# Editing a minibinder against a clostridial zinc ribbon protein

The target is a zinc ribbon domain-containing protein from Clostridia.

Target sequence: MDNEKIKEQFEKGIKYKGIGFLLILLSPGPMALLKGSVKYILASIIFGIGVYFERQYKCPVCGHVFDPRVKSKELTYCSNCGKKLQ

Starting binder: NQEEKKLEIESAILTIQAIFAIAALKIIKKIKKKSKNKKLVSFFVAYEIRAAEFLIERMEDFEEELEKHGKNVKKFKKILKKLKKELKKII

Co-folded model of the target and the binder:
């Protein structure tokens, strides 16, 4: 049960990382489509939401945020607390 | 049938994402050139590079799946190559 819940939450974080990077990639869109100060504001909001989602790539036990360049399949154990993630 | 349809849908989604990413990298290159605030721009560019690298990794893994199922990867490879080229111009 505890291991199953940890695995479920870690897999959720992997999905959020993907969503976060998609938003980061879309954040320059307002810069191309809009004029004035609004383009900077909207781009910053989208970028910020993307970074928030990307940072959900973390250990559900200790809250350590993993480097997004480390593939999820290489993270059987948390590098900070040692808890089994999958 | 369902497996083949799922592969085609995912291929289309990744191709669309790559087209958007190529456009975004071109915009980022312009911002990097024109910007007066070099520290803020470097921070922004670093995240965009990470996002593009993540997408490239996904596309490479999926290209392998397409080849495994005997699908034509010519257009997919072309878009992936363009994405890598645009990323190299920023790094």
């Amino acid at each position: 049960m505890d291991n199953e819940k940890i695995k479920e939450q870690f897999e959720k974080g992997i999905k959020y990382k993907g969503i976060g990077f998609l938003l980061i990639l879309l954040s320059p869109g307002p810069m191309a489509l809009l004029k004035g100060s609004v383009k900077y504001i909207l781009a910053s909001i989208i970028f910020g939401i993307g970074v928030y989602f990307e940072r959900q790539y973390k250990c559900p036990v200790c809250g350590h945020v993993f480097d997004p360049r480390v593939k999820s399949k290489e993270l059987t154990y948390c590098s900070n607390c040692g808890k089994k993630l999958q | 049938n369902q497996e083949e349809k799922k592969l085609e849908i995912e291929s289309a989604i990744l191709t669309i994402q790559a087209i958007f990413a190529i456009a975004a990298l071109k915009i980022i290159k312009k911002i990097k050139k024109k910007s007066k605030n070099k520290k803020l721009v470097s921070f922004f560019v670093a995240y965009e590079i990470r996002a593009a690298e993540f997408l490239i990794e996904r596309m490479e893994d999926f290209e392998e799946e397409l080849e495994k199922h005997g699908k034509n990867v010519k257009k997919f490879k072309k878009i992936l190559k363009k994405l890598k080229k645009e990323l190299k111009k920023i790094i």

All structures and binding changes here are computed predictions, not measurements.

1. Could Ala24Leu with Ala51Asn cost the binder some predicted grip? Ala24 grazes the target's Leu25 and Pro28, while Ala51 nestles against its Phe21, Ile24 and Leu25. Yes, it loosens sharply, leaving no reliable binding pose. Both alanines may sit where there is little spare room, though either edit could be responsible. The starting design remains the parent, the best so far, on which each variant is built.

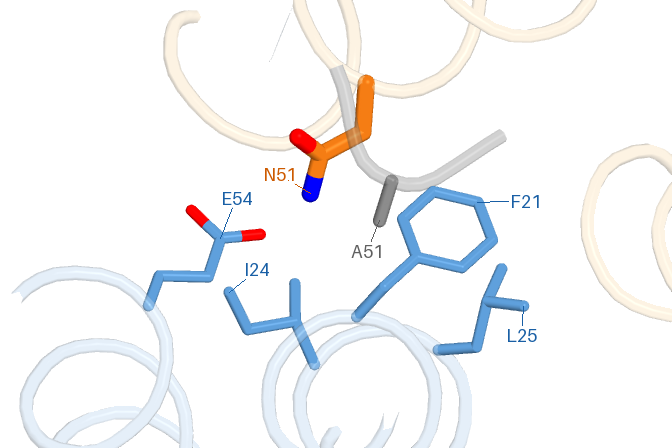
Ala51Asn beside target Phe21, Ile24, Leu25 and Glu54, with the old side chain gray, the new one orange and target residues blue. Each close-up shows one of several predicted models, with close polar atoms joined by dashes; the text goes by what most predictions agree on, which may be fewer bonds.

2. Does Lys5Glu, at a first-helix position with no steady target contact, gain or lose predicted affinity? Neither, and the parent stays. The glutamate makes no lasting contact either, which probably explains why reversing the charge matters so little.

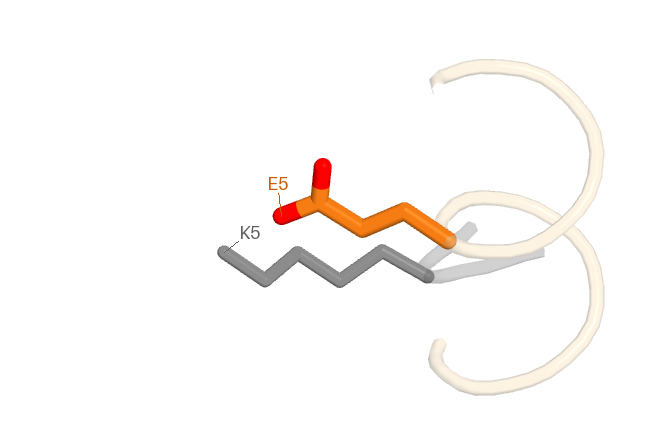
Lys5Glu, with no target residue close enough to draw.

3. Keep, cut or indifferent: what is the call on Glu48Asn with Phe54Tyr? Glu48 lies against the target's Ile24 and Pro28 and hydrogen-bonds to its Ser27; Phe54 rests on its Lys17, Gly18 and Phe21. Cut: predicted binding is far worse, with no trustworthy pose. Asparagine may be too short for the hydrogen bond, or tyrosine's hydroxyl may be unwelcome.

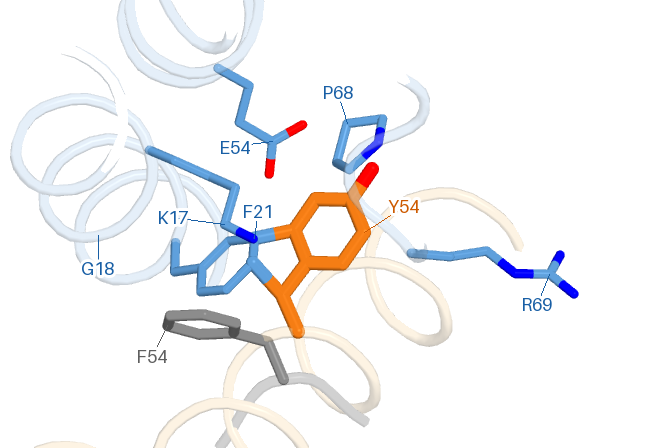
Phe54Tyr with target Lys17, Gly18, Phe21, Glu54, Pro68 and Arg69.

4. Is the Ile31Pro and Phe44Leu variant a stronger binder, a weaker one or unchanged in the model? Ile31 meets the target's Met31, and Phe44 its Phe47. Much weaker, and its placement is uncertain. Proline tends to disrupt helices and leucine gives up an aromatic contact, so both are suspects.

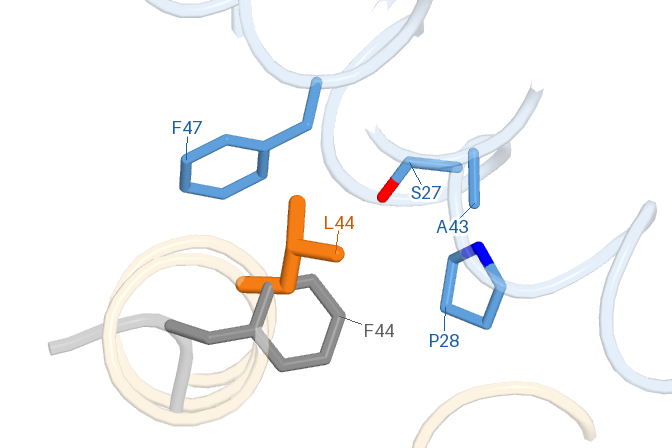
Phe44Leu, laid onto the parent's pose, with target Ser27, Pro28, Ala43 and Phe47.

5. Is the predicted effect of Glu48Ser, which replaces the hydrogen-bond partner of the target's Ser27, positive, negative or null? Strongly negative, with no dependable pose. This lone edit shows that position 48 matters. Serine can form hydrogen bonds, but probably lacks the length to reach Ser27 or cover the target's Ile24 and Pro28.

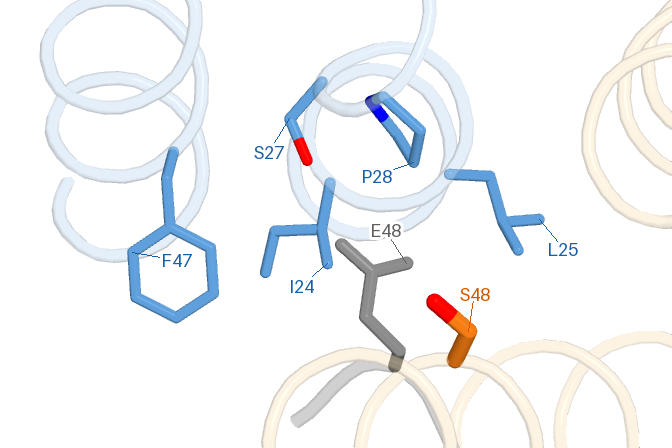
Glu48Ser with target Ile24, Leu25, Ser27, Pro28 and Phe47.

6. Might Ile28Arg with Ala51Arg loosen the modelled grip? Ile28 touches the target's Pro28, and Ala51 its Phe21, Ile24 and Leu25. Yes, severely, and no convincing complex emerges. Long, charged side chains seem a poor match for these greasy surfaces, though the blame can't be divided.

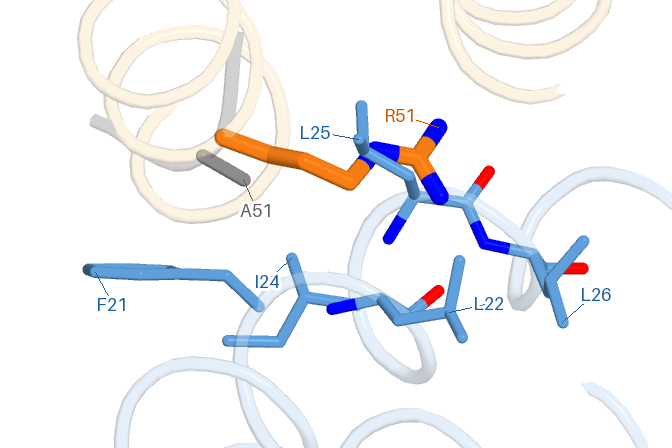
Ala51Arg, laid onto the parent's pose, with target Phe21, Leu22, Ile24, Leu25 and Leu26.

7. What about Ala24Gln, at the alanine that brushes the target's Leu25 and Pro28: is predicted affinity gained or lost? Much is lost, and the binder has no settled position. A light contact need not mean free space: glutamine probably crowds the gap between the proteins and pushes a polar group against nonpolar residues.

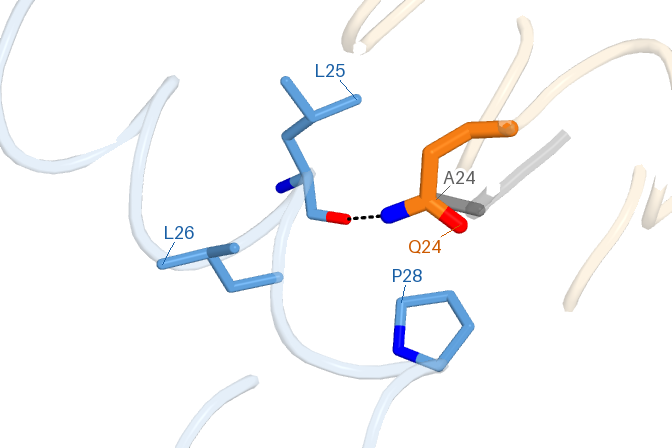
Ala24Gln with target Leu25, Leu26 and Pro28.

8. Is Glu53Met with Leu55Met one to keep, cut or shrug at? Glu53 just reaches the target's Arg69, and Leu55 skims its Leu25. Cut: predicted binding worsens and the pose becomes doubtful. Losing a negative charge near Arg69 could contribute, but such faint contacts don't really explain the result.

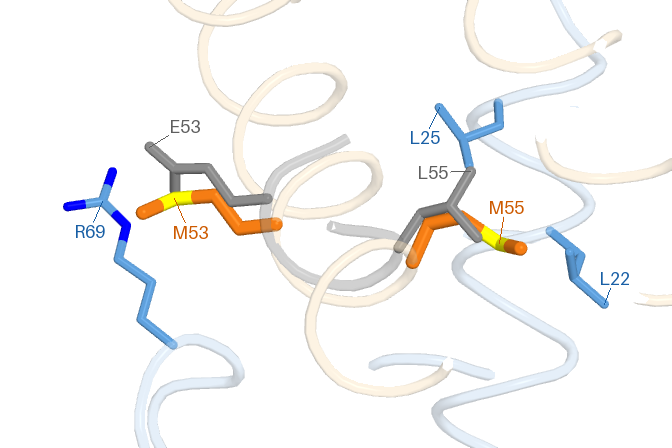
Leu55Met and Glu53Met with target Leu22, Leu25 and Arg69.

9. Which bin suits Tyr47Glu with Glu48Ala: stronger, weaker or unchanged predicted binding? The binder's Tyr47 covers the target's Ile24, Phe47 and Val51, while Glu48 holds its Ser27. Far weaker, without a credible pose. Alanine cannot make the side-chain hydrogen bond, and Glu48Ser suggests that losing this glutamate could be enough. The separate effect of Tyr47Glu is unknown.

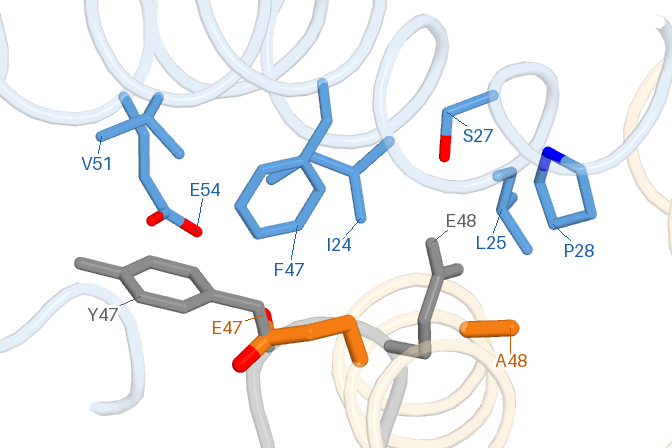
Tyr47Glu and Glu48Ala with target Ile24, Leu25, Ser27, Pro28, Phe47, Val51 and Glu54.

10. Do Glu48Asp and Glu53Tyr have a positive, negative or null effect on computed affinity? The old glutamates bond to the target's Ser27 and graze its Arg69, respectively. Very negative, with no reliable arrangement. Aspartate keeps the charge but is a carbon shorter, hinting that reach matters at 48, although the tyrosine may share the blame.

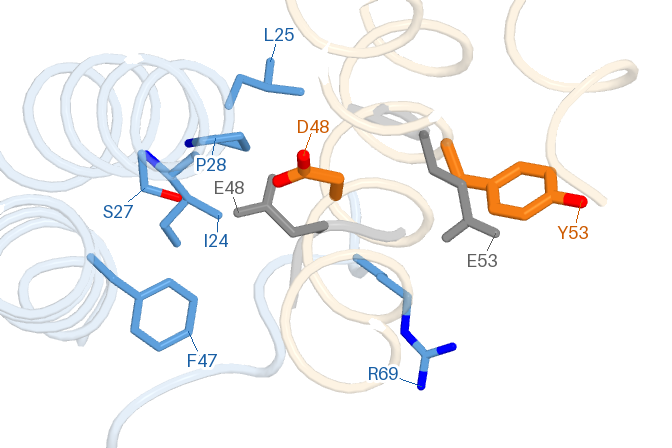
Glu48Asp and Glu53Tyr with target Ile24, Leu25, Ser27, Pro28, Phe47 and Arg69.

11. Could Gln17Ile with Glu48Tyr weaken the predicted hold? Gln17 leans on the target's Leu22, and Glu48 on its Ile24, Ser27 and Pro28. Yes, it weakens, and the pose is unclear. Tyrosine has length but a different shape and no charge, so reach alone may not suffice at 48. The isoleucine's part can't be separated.

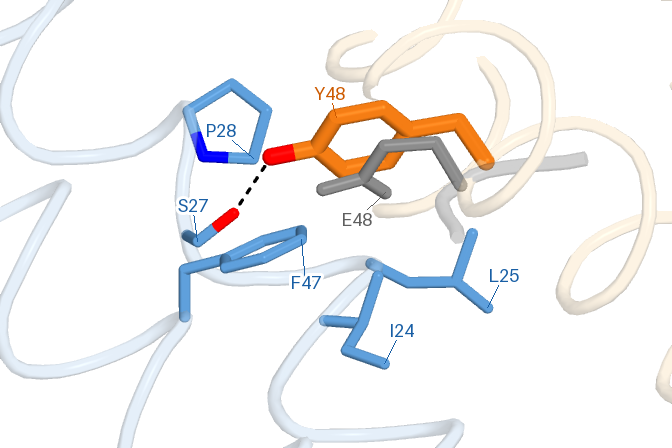
Glu48Tyr with target Ile24, Leu25, Ser27, Pro28 and Phe47.

12. Would Ala24Gly with Tyr47Phe raise or lower predicted affinity? Ala24 sits lightly by the target's Leu25 and Pro28, and Tyr47 against its Ile24, Phe47 and Val51. It falls steeply, leaving no secure pose. The edits remove only a methyl and a hydroxyl. Glycine may destabilize the first helix, but the missing hydroxyl could matter too.

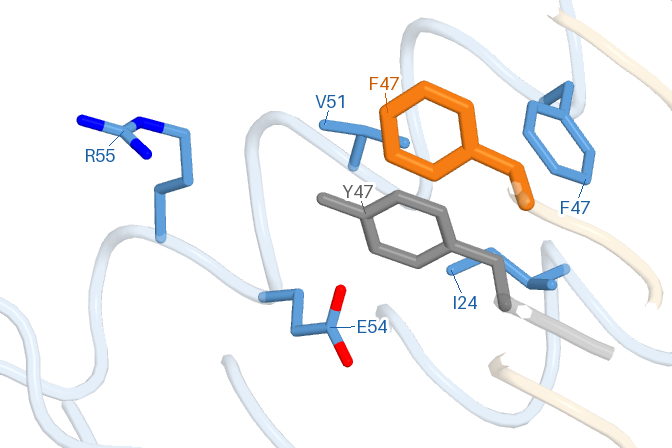
Tyr47Phe with target Ile24, Phe47, Val51, Glu54 and Arg55.

13. What is the call on Ala52Asp, where the alanine only skims the target's Leu25: keep, cut or indifferent? Cut: modelled binding is far worse, with no believable placement. Aspartate is a poor helix former, and burying its charge beside a leucine would probably be costly.

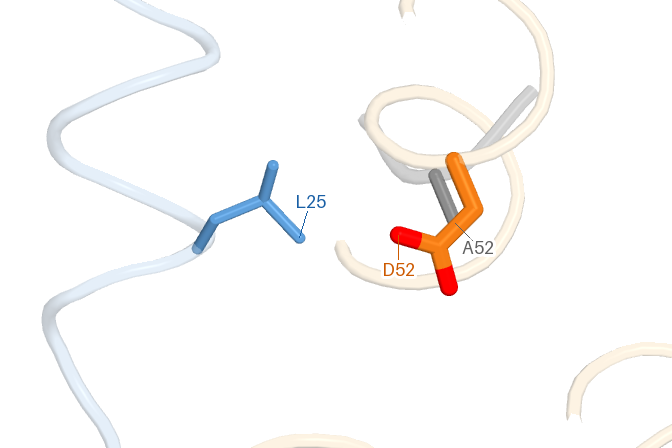
Ala52Asp, laid onto the parent's pose, with target Leu25.

14. Does Tyr47Gln, replacing the ring that lies on the target's Ile24, Phe47 and Val51, sort as stronger, weaker or unchanged? The prediction is much weaker, with the pose unresolved. In this parent, at least, glutamine seems unable to replace the tyrosine's broad packing.

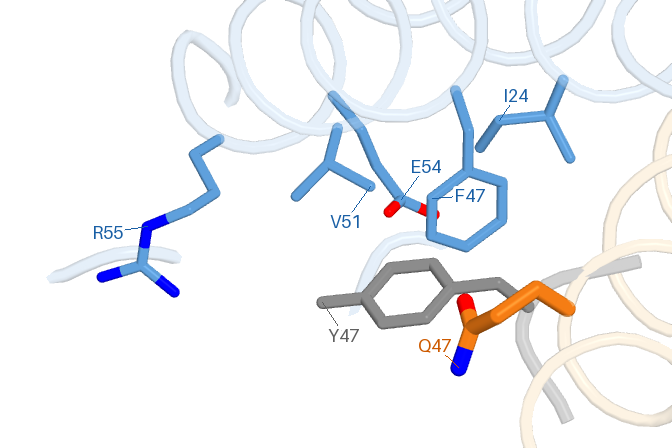
Tyr47Gln with target Ile24, Phe47, Val51, Glu54 and Arg55.

15. Is Phe54Trp positive, negative or null for predicted affinity? The binder's Phe54 sits over the target's Lys17, Gly18 and Phe21. Strongly positive, and this variant becomes the parent. Tryptophan keeps Gly18 and Phe21 and trades Lys17 for Leu22. Glycine has no side chain, so it probably leaves a hollow in the target's helix that the larger ring fills better while reaching the leucine.

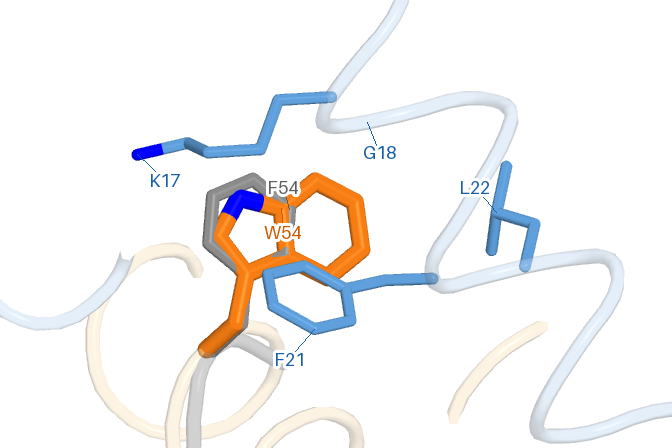
Phe54Trp with target Lys17, Gly18, Phe21 and Leu22.

16. Could Tyr47Glu with Arg50Ile cost the new parent some predicted grip? Tyr47 packs against the target's Ile24, Phe47 and Val51, and Arg50 against its Phe21. No, the grip tightens, and both edits join Trp54 in the parent. Ile50 keeps Phe21 and adds the target's loop residues Pro68 and Arg69, while the binder's Phe20 and Leu55 settle against target Leu26 and Leu25. Glu47 retains only the target's Phe47 and sits near its like-charged Glu54. Isoleucine plausibly helps by adding packing and removing a positive charge that lay near Arg69 in the starting design. Neither edit is tried alone, though, so Glu47 may be helpful or merely tolerated.

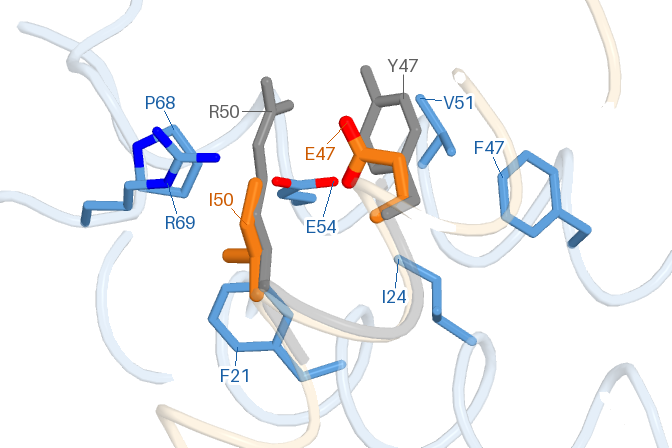
Tyr47Glu and Arg50Ile with target Phe21, Ile24, Phe47, Val51, Glu54, Pro68 and Arg69.

17. Is there a predicted gain or loss from Ile90Leu, at a third-helix residue with no regular target contact? Neither, so the parent stands. Leucine also stays clear of the target, and a swap this conservative presumably leaves the fold alone.

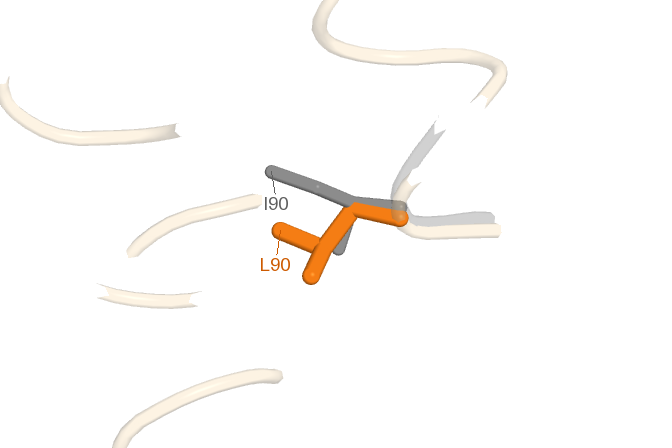
Ile90Leu, with no target residue near enough to show.

18. Should Phe62Ala with Leu83Phe be kept, cut or met with indifference? Neither old residue consistently touches the target. Indifference: predicted binding is about flat, and the edits are not carried forward. The new residues also stay off the interface. The binder's Glu57 loses its packing against the target's Lys71, apparently at little cost.

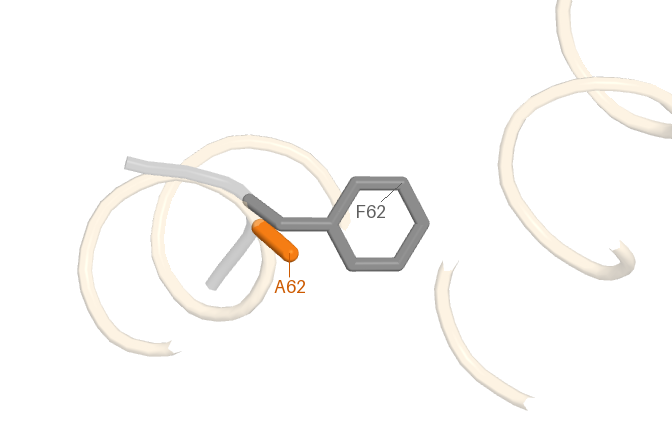
Phe62Ala, with no target residue within drawing distance.

The best design overall is variant 16, carrying Tyr47Glu, Arg50Ile and Phe54Trp. It has a confidently modelled interface and is predicted to bind far better than the starting design.

Final binder: NQEEKKLEIESAILTIQAIFAIAALKIIKKIKKKSKNKKLVSFFVAEEIIAAEWLIERMEDFEEELEKHGKNVKKFKKILKKLKKELKKII

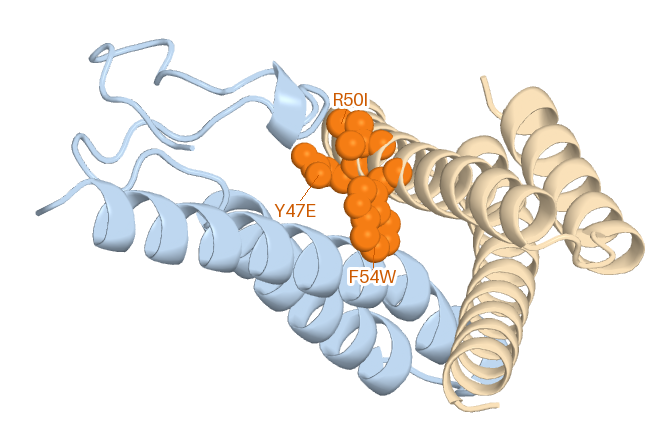
The final complex, with the target pale blue, the binder pale orange and side chains that differ from the start as orange spheres.

The predictions favor a binder whose first two helices cover the target's hydrophobic stretch from Phe21 to Pro28. The clearest preferences are tryptophan at binder position 54, over the target's Gly18, Phe21 and Leu22, and glutamate at 48, hydrogen-bonded to its Ser27. Every variant that replaces Glu48 fares worse.

Alanine is favored at binder positions 24, 51 and 52, close to the target's Leu25, though the evidence at 51 comes from paired edits. Around them, the modelled interface uses nonpolar side chains: Phe20 on target Leu26, Ile27 and Ile28 on Pro28, Ile31 on Met31, Phe43 and Phe44 on Phe47, and Leu55 on Leu25. At the target's loop, the best design offers Ile50 to Pro68 and Arg69, and Glu57 forms a salt bridge with Lys71. Binder position 47 seems to depend on context: glutamine fares badly in the starting design, yet glutamate is accepted alongside Ile50 and Trp54.

The predictions argue against bulk or charge at the close-fitting alanines, shortening Glu48 and, less certainly, proline or glycine in the contacting helices. The edits tried away from the interface make little difference.